Antibody variants against the flagellar protein FliT

Target, FliT from Halomonas: MSSSDPRELSAADKQTLVLKRYEALRVLADEMLELARAETWNELIQQQARYVVEVERLSRMEQDLTFDAMGRERKATLLEAILESEREMRERLVARRDELGELIGSSQRKRDLSRAYRTGSGHNVVDAEHAFAVDPSRKSPGTP

Starting antibody Fv: VH: QVQLQESGPGLVKPSETLSLTCTVSGFDLAFTQDHWVRQAPGKGLEWLGVIDEFGDAGYNTPFTSRLTISVDTSKNQFSLKLSSVTAADTAVYYCARSDPTYNTHWGQGTLVTVSS VL: EIVLTQSPDFQSVTPKEKVTITCRASQSIISILHWYQQKPDQSPKLLIKHTSKLISGIPSRFSGSGSGTDFTLTINSLEAEDAATYYCQQLDLRLSTFGQGTKLEIK

Folding the sequences together gives this model.
Amino acid sequence: MSSSDPRELSAADKQTLVLKRYEALRVLADEMLELARAETWNELIQQQARYVVEVERLSRMEQDLTFDAMGRERKATLLEAILESEREMRERLVARRDELGELIGSSQRKRDLSRAYRTGSGHNVVDAEHAFAVDPSRKSPGTP
Amino acid sequence: QVQLQESGPGLVKPSETLSLTCTVSGFDLAFTQDHWVRQAPGKGLEWLGVIDEFGDAGYNTPFTSRLTISVDTSKNQFSLKLSSVTAADTAVYYCARSDPTYNTHWGQGTLVTVSS
Amino acid sequence: EIVLTQSPDFQSVTPKEKVTITCRASQSIISILHWYQQKPDQSPKLLIKHTSKLISGIPSRFSGSGSGTDFTLTINSLEAEDAATYYCQQLDLRLSTFGQGTKLEIK
């Protein structure tokens, strides 16, 4: 058996791989929407962190690729489906954030939600609870 | 529909390299994560490592010096090489593939015995 | 690395009873948690993904819950065919661990 280096793919083979990745992004976006509909917010945050990483990877992969007419049409169809799922998911996320703000009446939970969204759009996709030093075991920098 | 099949020698001599290949059929989604897991006779599941389609791998800490996982996306295969084996490496070896929604499919497993 | 500790290690149970298996993580999990069933001489079978989402084809007597460090698999009205070893698994993009397993036997 021999391994193939993806860098050796033809332009047609690259288009096929990119389109399969758009298909997988559609599946992931649909899963994220179902998690939002089911109000399973922790799992949604995890999947959104993954989604951001995979979009960034796909964008790099696509940068030098010119699609043929069929490829452009397929990509447009997949993007339309992805954007529809993202739109509804975003609406549900905003509604959830507003609901939490009303129920709690204080700032404690806003920090966690704000950090999750800020981190998810940034470099390191770290959940809000891991980003805080709220770990009960707190690391000591030099216990004898 | 989706099927994974482990293949490779069932008997390996001590100090040699254990080499297995997982061949995947019927699978169509990208962004997979491909795992190797083993189970010594009478023991629990031990996660060995993972590789994605970009070749980025993660290994269970005790295995970082001996284990290599590789992927050949054109053949829909991924492989395991474990060097310097001992009797403690005798186990059933499983391959598994997760799609981006974490639906996961497993091979049937293959017993590898390390013996003189 | 996250260590998963299951409780109990072993339980002998009567059919029709409710069984609860716990999985405790050594630190708070934001990662994904799954539950597996393994019968003798079989490969592991995914029961539940994302803490609580039942896999298609798995009987509705299985359920999962939890967050943070504490996760639970529940079998509501145990059947004889549920005699097996159960594992929790956490996973991130680069790392995964299994709990040590919980063996259920039928009385």

The site is a largely helical surface. Charged R21, E54 and R57 lie beside hydrophobic A24, L25 and V27, and the heavy chain covers this region. The light chain meets E43 and Q46, and both chains reach E31, Q47 and R50. Antibody residues carry H: for the heavy chain or L: for the light, numbered sequentially along each chain; residues without a prefix belong to FliT.

Nothing here is measured: the structures are computed, and each outcome is a model's judgment of the interface. Each variant is made from, and compared with, the baseline, the best design so far.

1. What does H:F31W do? In CDR-H1, H:F31 rests against R21, A24, L25 and E54 and makes a backbone hydrogen bond to R50. Result: the variant is predicted to bind worse, and phenylalanine stays. The model cannot place the antibody reliably, so the new contacts are unknown. Tryptophan's double ring may be too large for this spot.

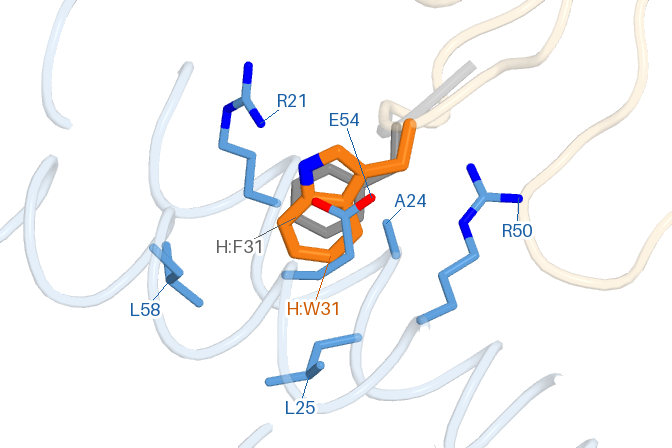
H:F31W among R21, A24, L25, R50 and E54, with the old side chain gray, the new one orange and target residues blue. These views use one predicted model apiece and draw its polar contacts as dashes; some don't hold up in repeat predictions, and the text doesn't count them.

2. H:D99, in CDR-H3, only grazes R50. What happens when H:D99G removes its side chain? Result: the antibody is predicted to bind far better, and this variant becomes the baseline. Glycine also just grazes R50, but elsewhere H:T101 now packs against V27 and L:K49 forms a salt bridge with E31. Glycine's small size and backbone freedom plausibly let the loop and its neighbors settle more closely onto the target.

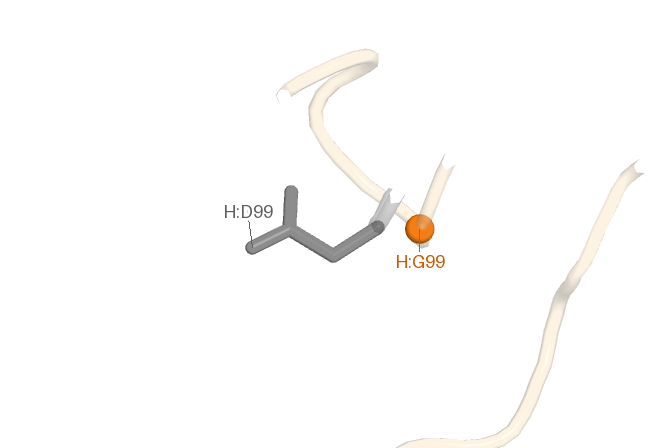
H:D99G, with no target residue near enough to be drawn.

3. How do L:I30L and L:S52D fare together? In the baseline, L:I30 of CDR-L1 brushes Q46, while L:S52 of CDR-L2 has no lasting contact with FliT. Result: by the model, this variant is far less likely to bind, and both edits are dropped. No dependable pose emerges. The altered branching could disturb CDR-L1, or the new negative charge could be unwelcome in a loop facing E31 and E43, but the two effects cannot be separated.

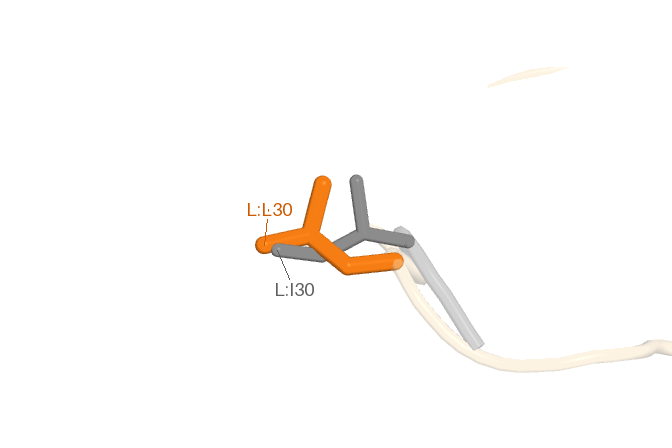
L:I30L laid onto the baseline's pose, with no target residue close enough to show.

4. What about H:F31L with L:S31I? The ring of H:F31 lies among R21, A24, L25 and E54, and L:S31 in CDR-L1 scarcely reaches Q46. Result: predicted binding is worse, so the baseline stands. Leucine keeps the same packing partners and the backbone hydrogen bond to R50, and isoleucine still scarcely reaches Q46. The contacts therefore do not explain the loss. Leucine may fill the space less fully than a flat ring, though either edit could be responsible.

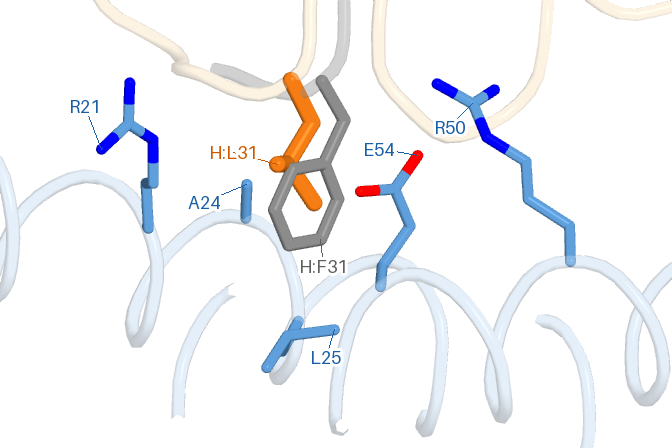
H:F31L beside R21, A24, L25, R50 and E54.

5. H:Q33 in CDR-H1 makes only glancing contact with R50. What does an aromatic ring do there, in H:Q33Y? Result: the model rates the variant less likely to bind, and glutamine is retained. Tyrosine does pack against R50, as rings often do with arginine. The reason for the loss is unclear, although its bulk might disturb an arginine that several loops share. An added contact need not improve the whole interface.

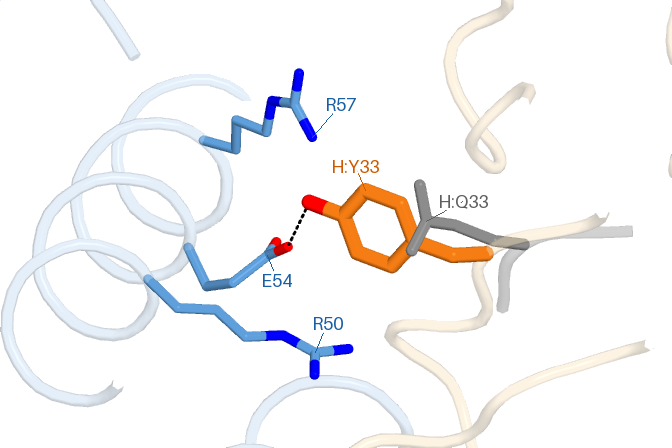
H:Q33Y with R50, E54 and R57.

6. What follows from H:G99W, which puts the largest side chain where glycine lightly touches R50? Result: the variant is predicted to bind far worse, and glycine remains. Tryptophan reaches A24 and V27, chemically reasonable partners, yet making room for it may distort CDR-H3. Since glycine outranks both aspartate and tryptophan, this position seems to need space or flexibility more than contacts of its own.

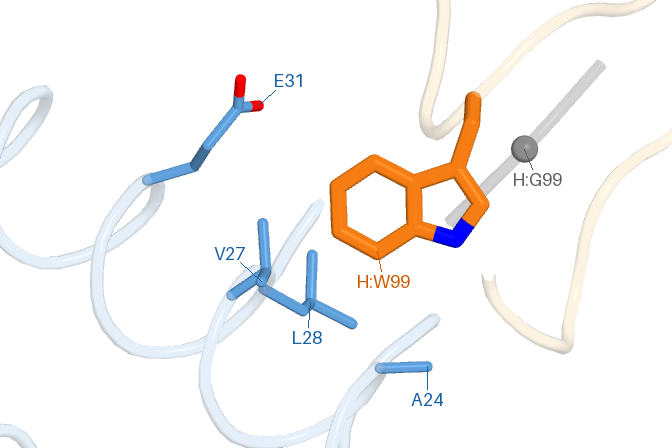
H:G99W with A24, V27, L28 and E31.

7. Next door in CDR-H3, H:P100 sits against V27. How does H:P100S compare? Result: binding is far less likely, by the model, and the edit is discarded. The pose is too uncertain to give contacts. Proline offers both a nonpolar ring for the valine and a restrained backbone, and small, polar serine probably gives up both advantages.

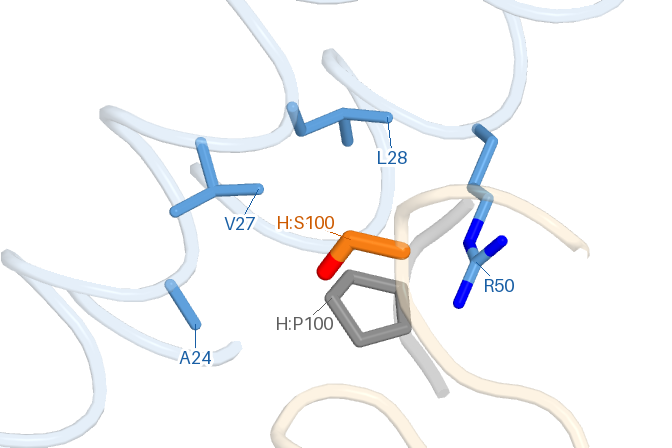
H:P100S near A24, V27, L28 and R50.

8. H:D52 in CDR-H2 forms a salt bridge with R57. What comes of trading charge for a ring, with H:D52Y? Result: this antibody is predicted to bind much worse, leaving the baseline unchanged. The salt bridge disappears, and tyrosine merely skims R50. New packing of H:L29 against V27 and H:Q33 against R50 does not compensate, which suggests that a compact acid suits this position beside R57.

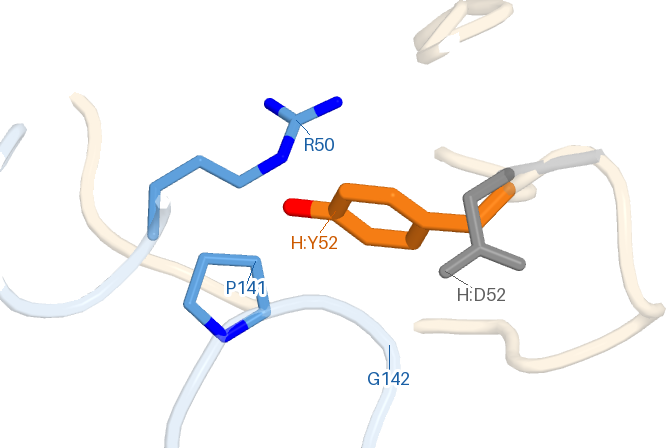
H:D52Y, with the baseline antibody laid onto the variant's pose and R50, P141 and G142 drawn.

9. What if H:D52S and H:F54S put two serines into CDR-H2? H:D52 pairs with R57, and H:F54 lies against R21, R57 and M61. Result: the model makes this variant less likely to bind, and neither edit is kept. Neither serine holds a steady contact. Elsewhere, H:L29 gains packing with V27, while L:K53 loses a salt bridge to E34. Losing the charge pair and the ring's surface is a likely cause, but each edit's share is unknown.

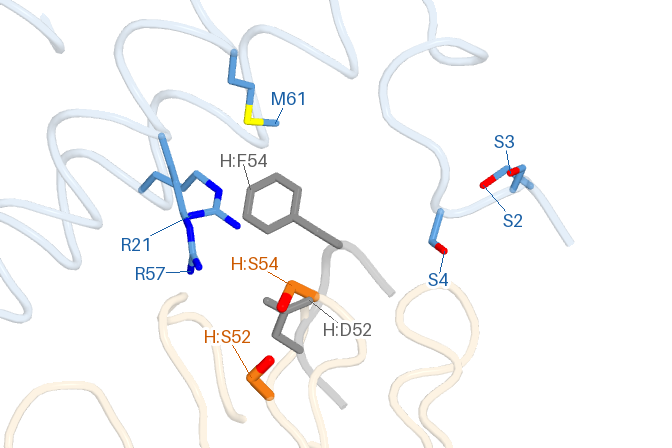
H:D52S and H:F54S, with target residues including R21, R57 and M61.

10. How much does one hydroxyl matter? H:F31Y adds it to the ring that contacts R21, A24, L25 and E54. Result: the variant is predicted to bind far worse, so phenylalanine stays. The model finds no trustworthy pose. The hydroxyl may crowd the site or be buried without a partner. Together with tryptophan's result, this suggests little room beyond phenylalanine's outline.

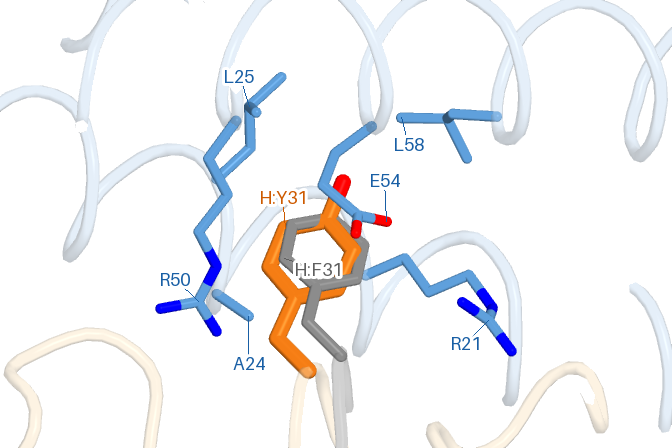
H:F31Y among R21, A24, L25, R50, E54 and L58.

11. What do H:F54Y and H:Y102N do in combination? H:F54 rests on R21, R57 and M61, while H:Y102 in CDR-H3 only brushes Q47 and R50. Result: the variant is predicted to bind better, and both edits enter the baseline. H:Y54 hydrogen-bonds to R21 and E54 and still packs against R57, though no longer against M61. H:N102 hydrogen-bonds to R50, and H:T101 loses its packing with V27. The new polar contacts at either position could account for the gain; this variant alone cannot say which.

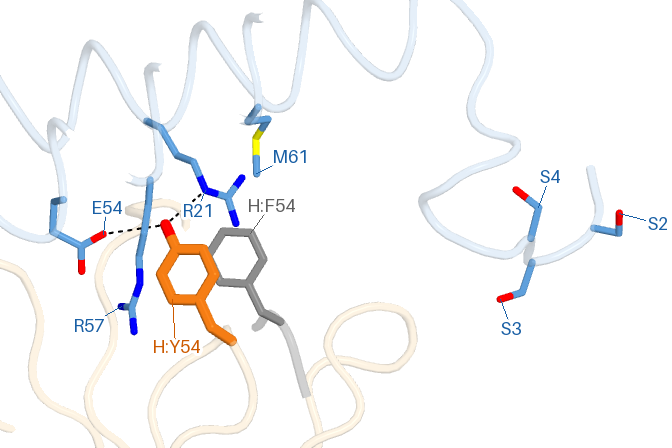
H:F54Y, with target residues including R21, E54, R57 and M61.

12. H:E53 in CDR-H2 makes a salt bridge with R21. What is the effect of H:E53T? Result: by the model, the antibody is far less likely to bind, and glutamate is kept. Threonine hardly reaches R21, and H:A30 loses its packing against K20. Glutamate's length and negative charge both appear useful for holding this edge of the site.

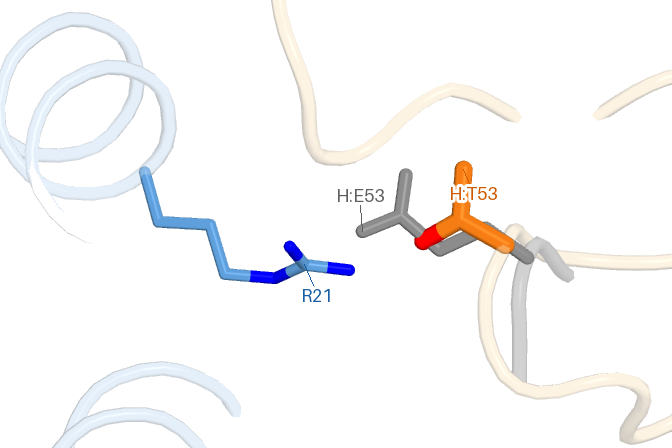
H:E53T beside R21.

13. How does the pair H:F31P and H:N102I fare? H:F31 packs among R21, A24, L25 and E54, and both its backbone and H:N102 hydrogen-bond to R50. Result: predicted binding is far worse, and both edits are set aside. The antibody cannot be placed with confidence. Proline removes the aromatic ring and constrains the backbone, while isoleucine's side chain cannot hydrogen-bond, so either or both could be to blame.

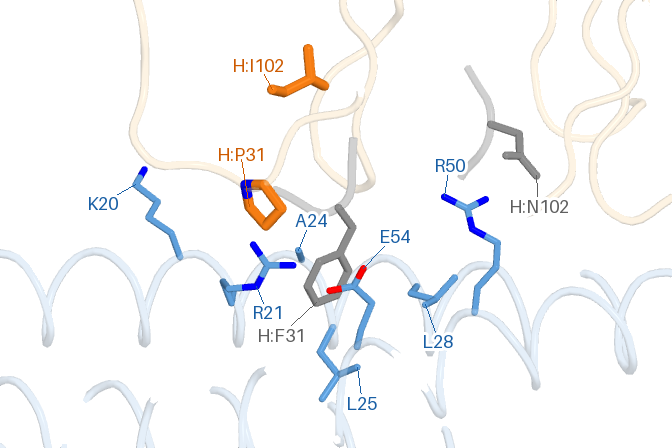
H:F31P and H:N102I with K20, R21, A24, L25, L28, R50 and E54.

14. What does H:N102G do on its own, removing the amide that hydrogen-bonds to R50? Result: the variant is predicted to bind much worse, and asparagine remains. Glycine makes no stable contact, and L:L93 also loses its packing against R50. The asparagine may help hold that arginine where the light chain can meet it, or glycine may loosen this part of the loop too much.

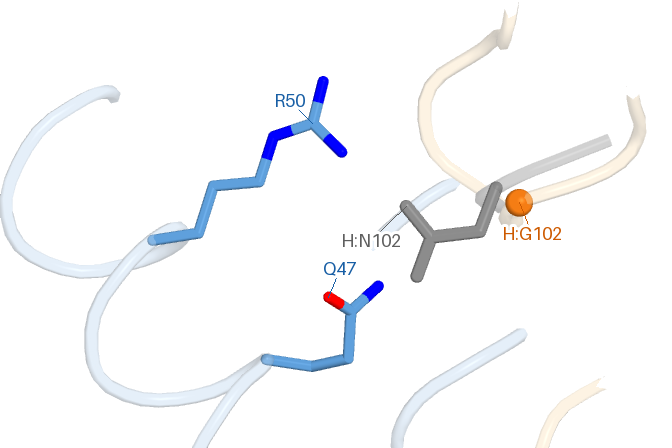
H:N102G with Q47 and R50.

15. H:Y54 hydrogen-bonds to R21 and E54 and leans on R57. What happens when H:Y54F removes its hydroxyl? Result: the model finds the variant more likely to bind, and it becomes the baseline. Phenylalanine again packs against R21, R57 and M61. H:F31 gains contact with L28, while H:A30 loses K20. Nonpolar packing seems worth more here than hydrogen bonds that must compete with water. This variant differs from variant 2 only by H:Y102N, so that edit earns the credit for the gain in variant 11.

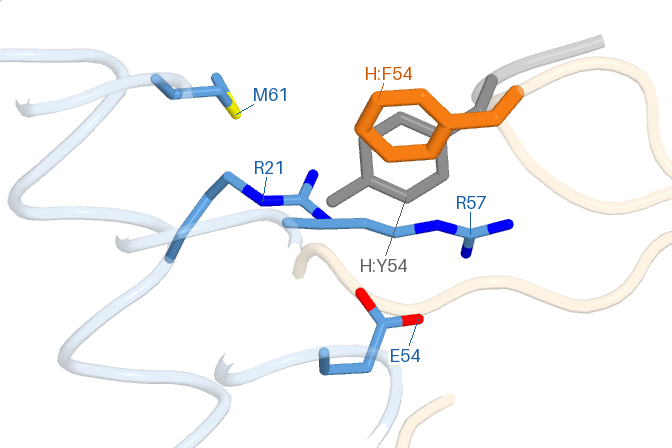
H:Y54F with R21, E54, R57 and M61.

The best design overall is variant 15, which carries H:D99G and H:Y102N and is predicted to bind far better than the start.

Its sequence: VH: QVQLQESGPGLVKPSETLSLTCTVSGFDLAFTQDHWVRQAPGKGLEWLGVIDEFGDAGYNTPFTSRLTISVDTSKNQFSLKLSSVTAADTAVYYCARSGPTNNTHWGQGTLVTVSS VL: EIVLTQSPDFQSVTPKEKVTITCRASQSIISILHWYQQKPDQSPKLLIKHTSKLISGIPSRFSGSGSGTDFTLTINSLEAEDAATYYCQQLDLRLSTFGQGTKLEIK

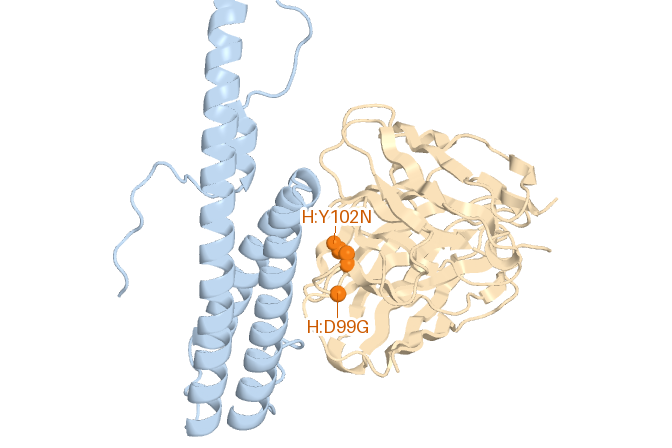
The whole final complex, with FliT pale blue, the antibody pale orange and the side chains that differ from the start as orange spheres.

What, then, does FliT want from a binder? The predictions favor phenylalanine at H:31, against A24, L25 and L28 and flanked by R21 and E54, and another at H:54, against R21, R57 and M61. They favor acids facing the arginines: H:E53 for R21 and H:D52 for R57, which the untested H:D56 also engages.

In CDR-H3, they favor glycine at H:99, proline at H:100 against V27 and L28, and a small hydrogen-bonding side chain at H:102. The asparagine there bonds to R50 in variant 11 but to Q47 in the final model, so its exact partner is less certain. The light chain adds a salt bridge from L:K49 to E31, hydrogen bonds from L:H50 and L:T51 to E31 and E43, and nonpolar packing from L:I30, L:I32 and L:L93, though no variant tests any of these alone.

The predictions argue against enlarging the ring at H:31, adding a hydroxyl to either phenylalanine, replacing the acids at H:52 and H:53, putting bulky rings at H:33 or H:99, and stripping H:100 of its ring or H:102 of its side chain.